Substitutions in a nanobody against a bacterial Appr-1-p processing protein

The target is a bacterial Appr-1-p processing protein: MKKINYLKGDATNPPTKGNKIITHICNDIGGWGKGFVVAISKKWKQPEKEYREWFKSNENFKLGEIQIVQVETDIWVCNMIAQHKIMTSSNGVPPIRYDALEECLEKLTHKALKLNAEVHMPRIGCGLAGGKWEEIEPIIEKTLLRYDVSVYVYDFE

The starting binder is a nanobody, numbered sequentially along its chain: EVQLLESGGGEVQPGGSLRLSCAASGFTFSDYISSWYRQAPGKQREWVSEIQESGTTEYAESVKGRFTISRDNAKNTLYLQMSSLRAEDTAVYYCAKFHLRRRFGPDFHWGQGTLVTVKP

This is the structural model for those sequences.
């Protein structure tokens, strides 16, 4: 079984060759303005555009769904809806939805195998979404890594 | 127990036709995304075609208009009709199935493969 490759750097500028999918967590309310999505939009406009169109159409726009957007010949961006809203609730529940993330990563596994692609991501879910990496890492292991998809996780600096 | 068995490979002249079959046991094709992949000697495995649970089909650009994926639910069999074959279609062809099982992770399986040789 493969292990996650932890790198320092920018997940929007992966150093490897071959087909690559850059993935990140989106909310379920159509917001695109803070966090890693800013880096995506600085480099490619299409992932934000397609996410907003998806929200407006409301066709399967819900937790657990993904959207794959090709941005270069060998690079795709995957928008994963795995966060409910953008704020911790009054009951202290953070936006992250681990069960939705698992569904997204299952669907991403299929796409990665179809494209013969490796997956690149920041520490998804650990910032504004309020998630814990010790909960997220096992989900990556039982989905992507279980099926021999190479995974790269990027830490800032 | 899930098993996939491909058949129908062989040698053919350029421009010829072959029909590949994939017999399944342990699951029903209509419940899964079912796919054909191929791997030429010394190359990475590449996706060829798929048929979704809904019956929606999709093809790689290199085979559009020449290959047709289909399934027969009564026989629990996936097919790939190949026509206008070219030398670059020479490969081992694999049947694959994929089912998202939310509680247990993805369920992805390959068959053993069947060799297609298009003679120069």
């Amino acid at each position: 079984m493969k292990k996650i490759n932890y790198l320092k750097g920018d997940a929007t500028n992966p150093p490897t060759k071959g087909n690559k999918i850059i993935t990140h967590i989106c909310n379920d309310i159509g917001g695109w303005g803070k966090g890693f999505v800013v880096a995506i939009s600085k480099k490619w406009k299409q992932p934000e555009k397609e996410y907003r169109e998806w929200f407006k159409s409301n066709e399967n726009f819900k937790l657990g769904e993904i959207q794959i957007v090709q941005v270069e010949t060998d690079i795709w961006v995957c928008n994963m809806i795995a966060q409910h809203k953008i704020m911790t609730s009054s009951n202290g529940v953070p936006p992250i939805r681990y069960d939705a993330l698992e569904e997204c990563l299952e669907k991403l596994t299929h796409k990665a195998l179809k494209l013969n692609a490796e997956v690149h991501m920041p520490r998804i879910g650990c910032g504004l979404a309020g998630g814990k990496w010790e909960e997220i890492e096992p989900i990556i292991e039982k989905t992507l890594l279980r099926y021999d998809v190479s995974v790269y996780v990027y830490d800032f600096e | 127990e899930v098993q996939l068995l491909e058949s129908g490979g062989g040698e053919v002249q350029p421009g010829g036709s072959l029909r590949l079959s994939c017999a399944a046991s342990g699951f029903t094709f209509s419940d899964y995304i079912s796919s054909w992949y191929r791997q030429a000697p010394g190359k990475q495995r590449e996706w060829v075609s798929e048929i979704q649970e809904s019956g929606t089909t999709e093809y790689a650009e290199s085979v559009k208009g020449r290959f047709t994926i289909s399934r027969d639910n009564a026989k629990n069999t996936l097919y790939l009709q190949m026509s206008s074959l070219r030398a670059e279609d020479t490969a081992v062809y694999y049947c694959a199935k994929f089912h998202l099982r939310r509680r247990f992770g993805p369920d992805f399986h390959w068959g053993q493969g069947t060799l297609v040789t298009v003679k120069p």

All structures and binding effects described here are computed, not measured.

Is the target predicted to be bound less tightly after Glu50Asp and Pro106Ser in the binder? Glu50, in CDR2, hydrogen-bonds to target His110 and forms a salt bridge with target Lys114. Pro106, in CDR3, rests against the target's Glu106, Thr109, Thr143 and Tyr147.

Prediction: Yes, less tightly, and the starting design remains the running best. No reliable pose emerges, so the new contacts are unknown. A shorter acid may fall short of its partners and serine offers less nonpolar surface, but either substitution could be responsible.

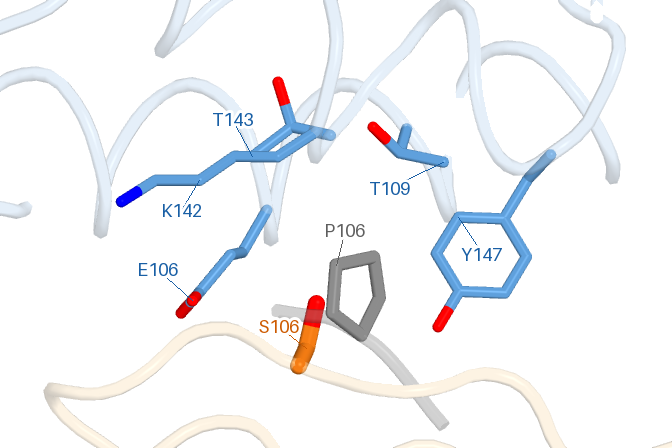
Pro106Ser, with the old side chain gray, the new one orange, and target residues including Glu106, Thr109 and Tyr147 blue. The close-ups each come from a single predicted structure, whose polar contacts are dashed; the description keeps to bonds found in a majority of the models.

Suppose I introduce Ile33Lys and Arg102Asn into the binder: what happens to binding? Ile33, in CDR1, lies against target His110, while Arg102, in CDR3, forms a salt bridge with target Glu103.

Prediction: Binding decreases sharply, and neither substitution is kept. The binder cannot be placed with confidence. Plausibly, a charge is unwelcome at the nonpolar contact with His110, and neutral asparagine cannot replace the salt bridge.

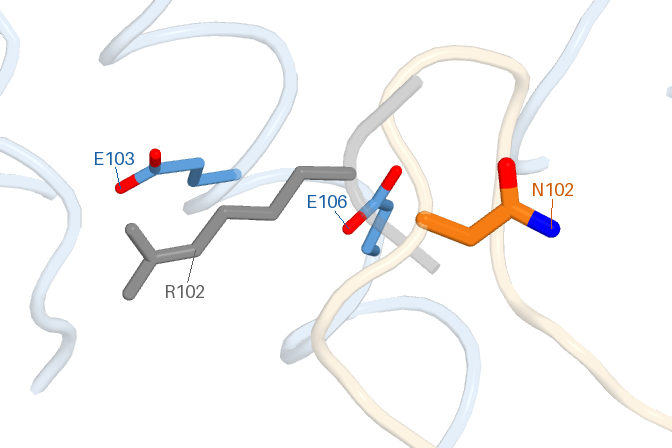
Arg102Asn with target Glu103 and Glu106.

If you tried Pro106Leu and Asp107Ser in the binder's CDR3, what outcome would you anticipate? Pro106 sits among target Glu106, Thr109, Thr143 and Tyr147, with a backbone hydrogen bond to that tyrosine, which the binder's Asp107 only grazes.

Prediction: An improvement, and both substitutions enter the running best. Leu106 keeps proline's partners and hydrogen bond, and Ser107 stays peripheral, though binder Glu50 stops packing against target Lys114. Leucine may fill this patch more fully, but the trial does not separate that from the removal of a negative charge.

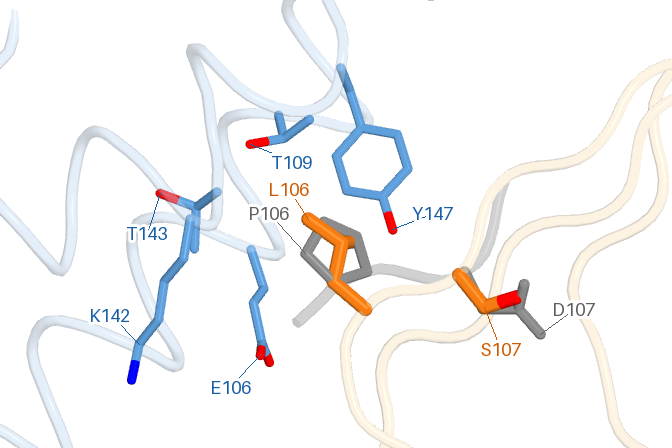
Pro106Leu and Asp107Ser with target Glu106, Thr109, Thr143 and Tyr147.

Is the target expected to be bound less tightly after Phe108Ile? The binder's Phe108, in CDR3, lays its ring against target Leu113 and Tyr147.

Prediction: No, more tightly, so Ile108 is carried forward. It gives up Leu113 but still touches Tyr147, adding a backbone hydrogen bond to it, and binder Glu50 regains its packing against target Lys114. A compact, branched side chain may let the surrounding interface settle better than a ring does.

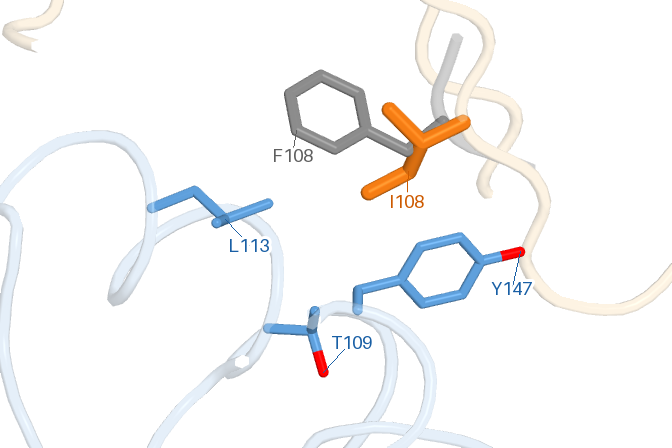
Phe108Ile with target Thr109, Leu113 and Tyr147.

What happens to binding if I introduce Thr56Ile? The binder's Thr56 lies in CDR2 and has no lasting contact with the target.

Prediction: Binding stays about the same, and the running best keeps threonine. Isoleucine does not engage the target either, which probably explains why its extra nonpolar surface brings nothing.

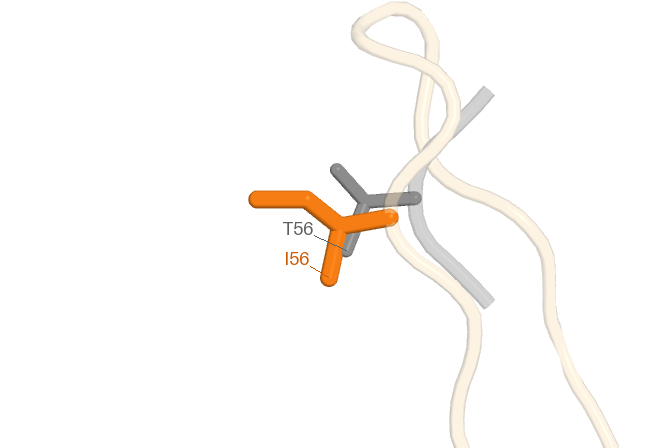
Thr56Ile, with no target residue near enough to draw.

What would you anticipate from Leu100Tyr in the binder? Leu100, in CDR3, leans on Glu106, Lys107 and His110 along a target helix.

Prediction: Essentially no change, and tyrosine is not adopted. It covers the same residues and adds a hydrogen bond to His110. That bond may only repay the cost of taking the polar groups out of water.

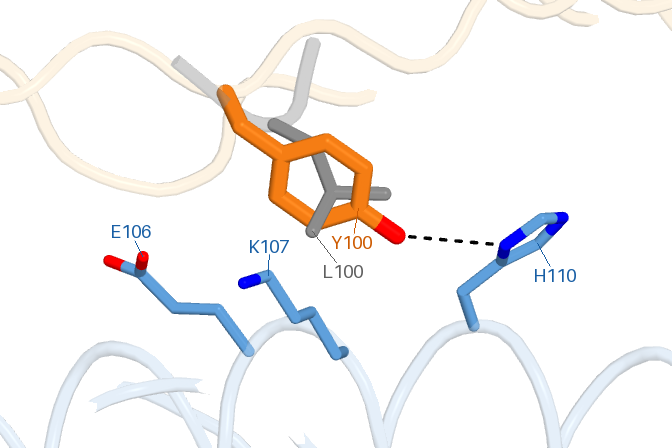
Leu100Tyr with target Glu106, Lys107 and His110.

Is the target predicted to be held less tightly after Leu100Ile and Arg101Gly in the binder? Leu100 contacts target Glu106, Lys107 and His110, whereas its CDR3 neighbour Arg101 has no stable partner on the target.

Prediction: No, more tightly, and this becomes the running best. Ile100 keeps the same partners, and Gly101 just brushes target Glu106. The contacts do not explain the gain, which could come from isoleucine's shape, glycine's backbone freedom or both.

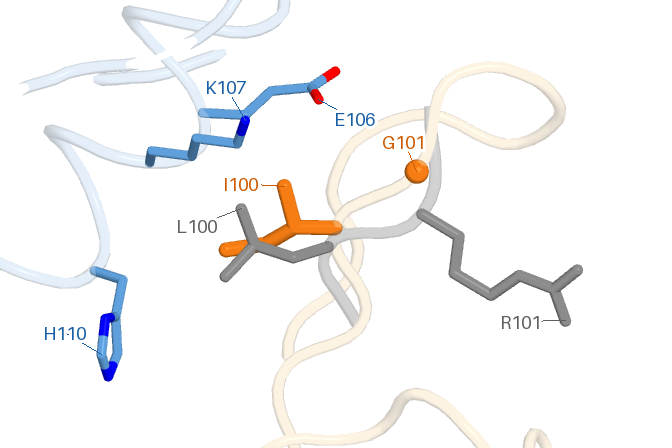
Leu100Ile and Arg101Gly with target Glu106, Lys107 and His110.

Suppose I introduce Ile33His and Arg102Lys: how does binding respond? The binder's Ile33 touches target His110, and its Arg102 both lies against target Glu103 and pairs with its charge.

Prediction: Binding decreases, so the running best stands. His33 still meets His110, but Lys102 has no steady hold on the target, and the binder's framework Tyr37 and CDR2 Glu50 lose their packing against target Lys114. Positive charge alone may not replace arginine's reach and broad tip, although histidine could share the blame.

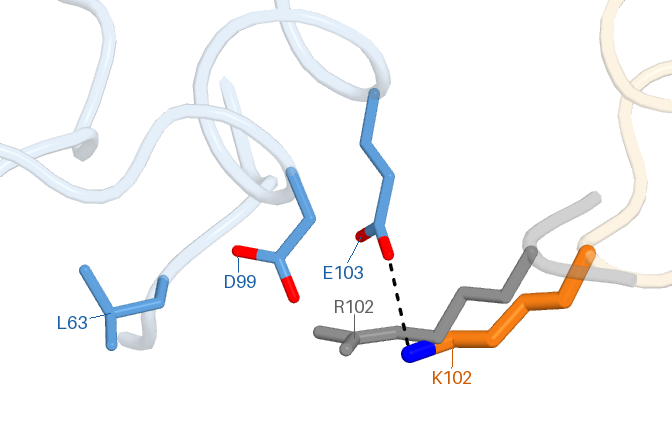
Arg102Lys with target Leu63, Asp99 and Glu103.

If you tried Ile33Asn and Ile108Phe in the binder, what would you expect? Ile33 rests on target His110, and Ile108 on target Tyr147.

Prediction: A large decline, and the pair is dropped. Asn33 loses touch with the target, while Phe108 reaches target Leu113 and Tyr147, with a backbone hydrogen bond to the latter. Binder Glu50 loses its salt bridge and packing with target Lys114, and binder Phe98 parts from Leu113. A lost nonpolar contact and a bulkier ring may together unsettle the interface.

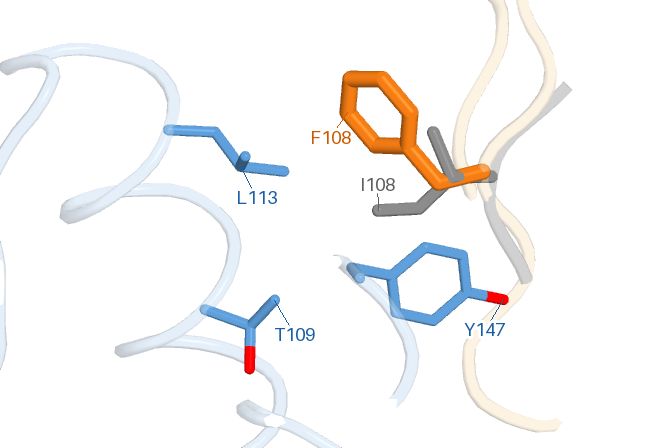
Ile108Phe with target Thr109, Leu113 and Tyr147.

Is the target expected to be bound less tightly after Phe98Gln and Ile100Arg in the binder's CDR3? Phe98 covers target His110 and Leu113, and Ile100 meets target Glu106, Lys107 and His110.

Prediction: Yes, far less tightly, leaving the running best unchanged. There is no dependable pose from which to read contacts. Both substitutions put polar groups where nonpolar side chains flank His110, and arginine might also be repelled by Lys107.

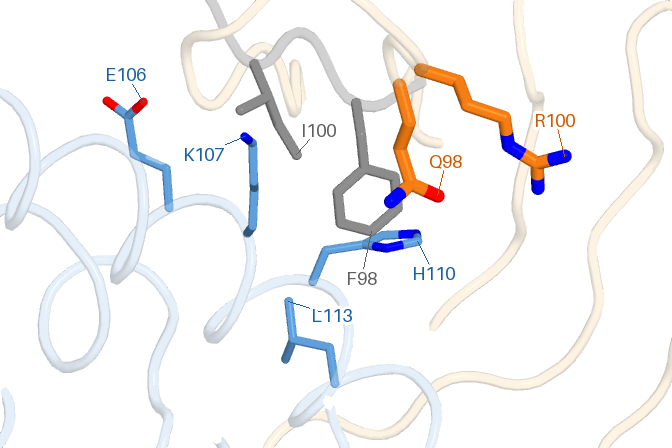
Phe98Gln and Ile100Arg with target Glu106, Lys107, His110 and Leu113.

What happens to binding when I introduce Ile33Thr and Gly105His? The binder's Ile33 sits against target His110, and its Gly105, in CDR3, only skims target Glu106.

Prediction: Binding decreases greatly, and neither is retained. Thr33 hardly reaches His110, His105 still only skims Glu106, and binder Tyr37 comes away from target Lys114. Threonine may be too small for the contact, or the loop may need glycine's flexibility.

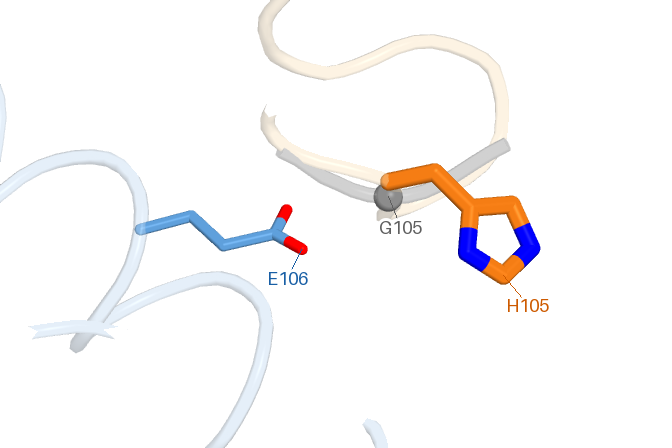
Gly105His with target Glu106.

What outcome would you anticipate from Ile100Asn and Arg102Tyr in the binder? Ile100 spans target Glu106, Lys107 and His110, and Arg102 makes the salt bridge to target Glu103.

Prediction: A steep decline, so the running best holds. Asn100 retains only a faint contact with Lys107, and Tyr102 lies against Glu103 with no charge to offer it. The losses of nonpolar packing and of the ion pair probably add up.

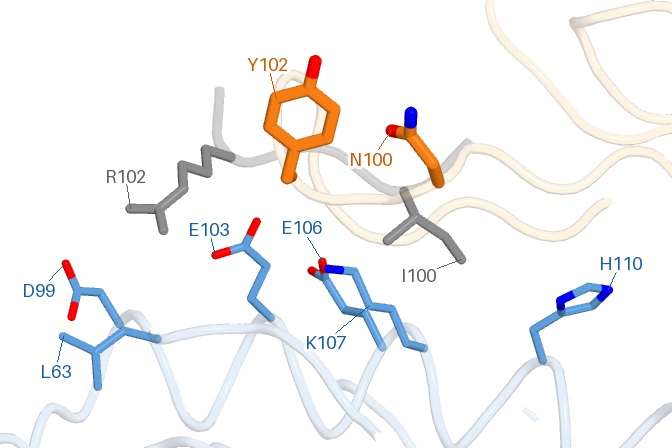
Ile100Asn and Arg102Tyr with target Glu103, Glu106, Lys107 and His110.

Is the target predicted to be held less tightly after Gly101Asn and Arg102Met? The binder's Gly101 lightly touches target Glu106, and its Arg102 pairs with target Glu103.

Prediction: Yes, less tightly, and both are set aside. Asn101 makes no lasting contact, Met102 scarcely meets Glu103, and binder Tyr37 loses target Lys114. Methionine is long but uncharged, so the missing salt bridge is a likely cause, though replacing glycine may matter too.

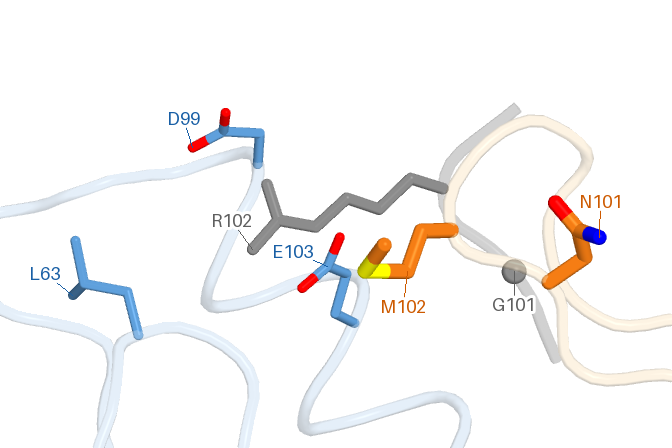
Gly101Asn and Arg102Met with target Leu63, Asp99 and Glu103.

Suppose I introduce Leu106Ile and Ile108Phe into the binder: what happens to binding? Leu106 nestles among target Glu106, Thr109, Thr143 and Tyr147, with backbone hydrogen bonds to the glutamate and the tyrosine. Ile108 touches the same tyrosine.

Prediction: Binding decreases, and the running best stays. Ile106 loses Thr143 and the hydrogen bond to Glu106. Phe108 gains target Leu113, but binder Tyr37 and Phe98 both lose it, and Tyr37 also leaves target Lys114. Isoleucine may lack leucine's reach, while the ring may displace its neighbours.

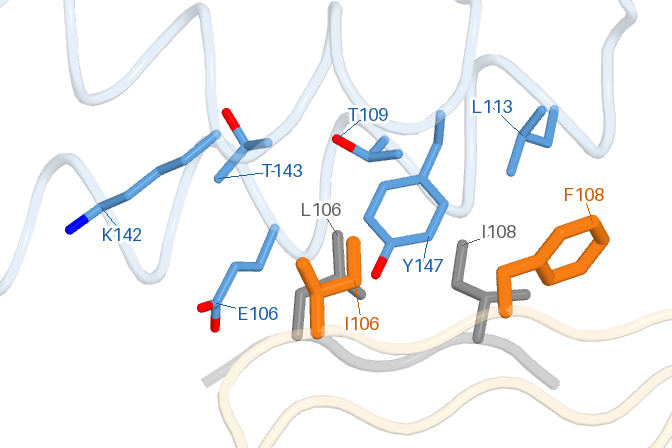
Leu106Ile and Ile108Phe with target Glu106, Thr109, Leu113, Thr143 and Tyr147.

If you tried Ile108Tyr alone, what would you anticipate? The binder's Ile108 contacts only target Tyr147.

Prediction: A decline, so isoleucine is kept. Tyr108 touches target Leu113 and Tyr147, with a backbone hydrogen bond to the latter, and binder Arg45 gains a backbone hydrogen bond to target Asn116. However, binder Phe98 loses Leu113 and binder Tyr37 loses target Lys114. As with phenylalanine, a ring here seems to cost the rest of the interface more than it adds.

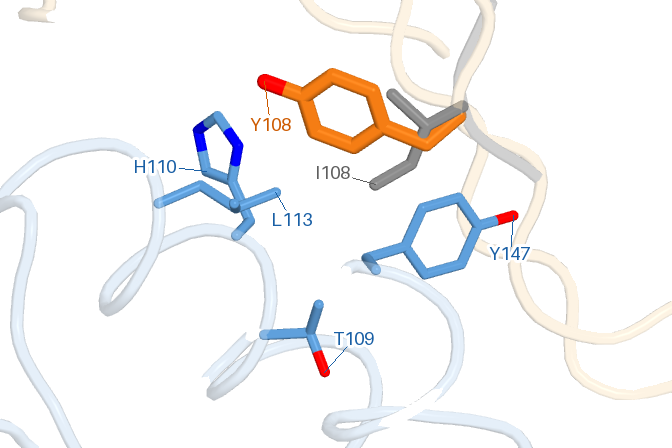
Ile108Tyr with target Thr109, His110, Leu113 and Tyr147.

Is the target expected to be bound less tightly after Leu106Ile and Ile108Leu in the binder? Leu106 fills the patch formed by target Glu106, Thr109, Thr143 and Tyr147, and Ile108 adjoins that tyrosine.

Prediction: Yes, less tightly, and the swap is not carried forward. Leu108 keeps Tyr147, but Ile106 loses Thr143 and its backbone hydrogen bonds to Glu106 and Tyr147. Since these side chains are isomers, the position of the branch appears to matter. The lost contacts point to binder position 106, though the trial does not isolate it.

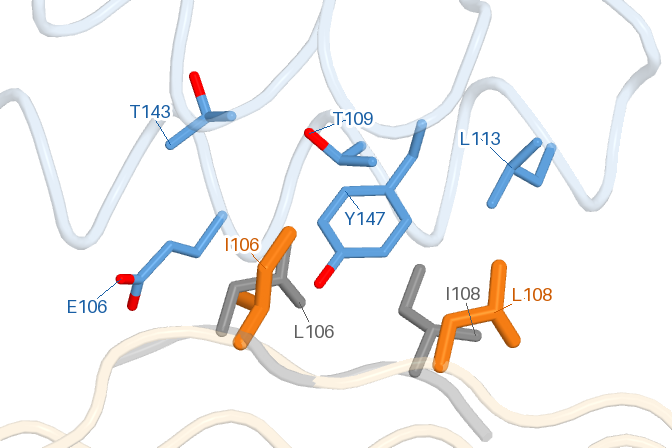
Leu106Ile and Ile108Leu with target Glu106, Thr109, Leu113, Thr143 and Tyr147.

What happens to binding if I introduce Leu106Asp? The binder's Leu106 presses its nonpolar side chain against target Glu106, Thr109, Thr143 and Tyr147.

Prediction: Binding decreases sharply, and leucine stays. Asp106 has no stable contact with the target, and binder Ile100 loses target Glu106 as well. A short acid is probably costly to bury here and repelled by that glutamate.

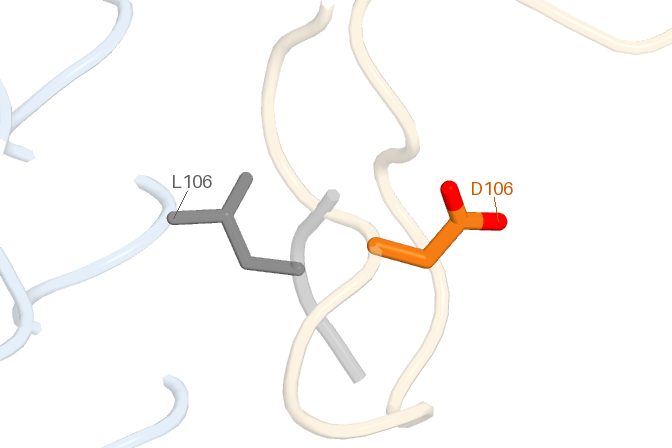
Leu106Asp, with the old binder overlaid on the new pose and no target residue near enough to draw.

What would you expect from Phe29Leu and Phe98Trp in the binder? Phe29, in CDR1, does not steadily touch the target, while Phe98 lies across target His110 and Leu113.

Prediction: A large decline, and neither is adopted. Leu29 stays out of the interface and Trp98 keeps both partners, but binder Tyr37 loses target Leu113 and Lys114. The larger ring may push the framework away, or Phe29Leu may disturb the nanobody's own packing.

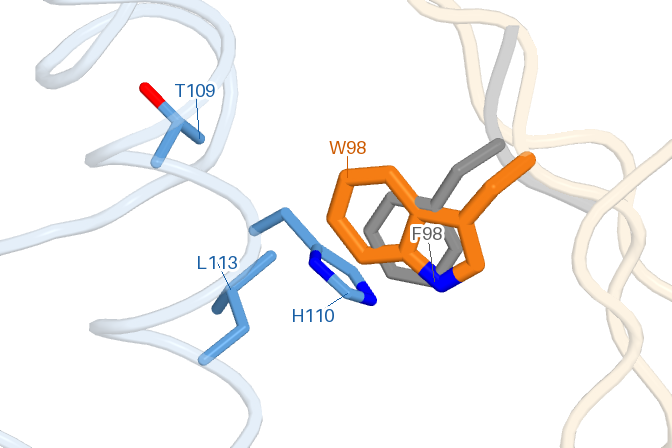
Phe98Trp with target Thr109, His110 and Leu113.

The overall best design carries Leu100Ile, Arg101Gly, Pro106Leu, Asp107Ser and Phe108Ile. It is predicted to bind far better than the starting design, and its interface is modelled with confidence.

Its sequence is: EVQLLESGGGEVQPGGSLRLSCAASGFTFSDYISSWYRQAPGKQREWVSEIQESGTTEYAESVKGRFTISRDNAKNTLYLQMSSLRAEDTAVYYCAKFHIGRRFGLSIHWGQGTLVTVKP

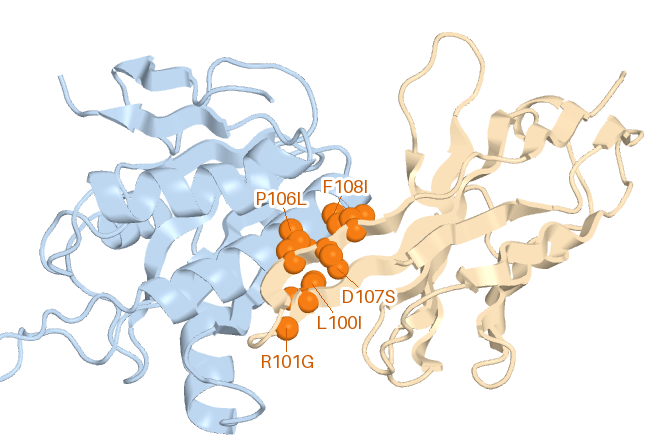
The whole final complex, with the target pale blue, the binder pale orange and the side chains that differ from the start as orange spheres.

What does this target want from a binder? The predictions favor closely fitted nonpolar side chains against its helices. In the binder, that means leucine at 106 for the patch around target Thr109, Thr143 and Tyr147, and a compact isoleucine at 108 beside that tyrosine. Binder Ile33, Phe98 and Ile100 surround target His110, and at position 100 tyrosine does about as well as leucine. Binder Gly101 and Ser107 belong to favored pairs, but their separate value is unknown.

Polar contacts complete the modelled interface. Binder Arg102 pairs with target Glu103, and every design replacing it fares worse, though always with a second substitution. Target Lys114 forms salt bridges with binder Glu50 and Glu58 and rests against framework Tyr37 and Trp47, while binder Gln44 hydrogen-bonds to target Asn116.

The predictions argue most directly against an acid at binder position 106 and an aromatic ring at 108. Paired substitutions also caution against polar residues at 33, isoleucine at 106, asparagine or arginine at 100, and glutamine or tryptophan at 98. They favor keeping the whole interface seated over adding a local contact at its neighbours' expense.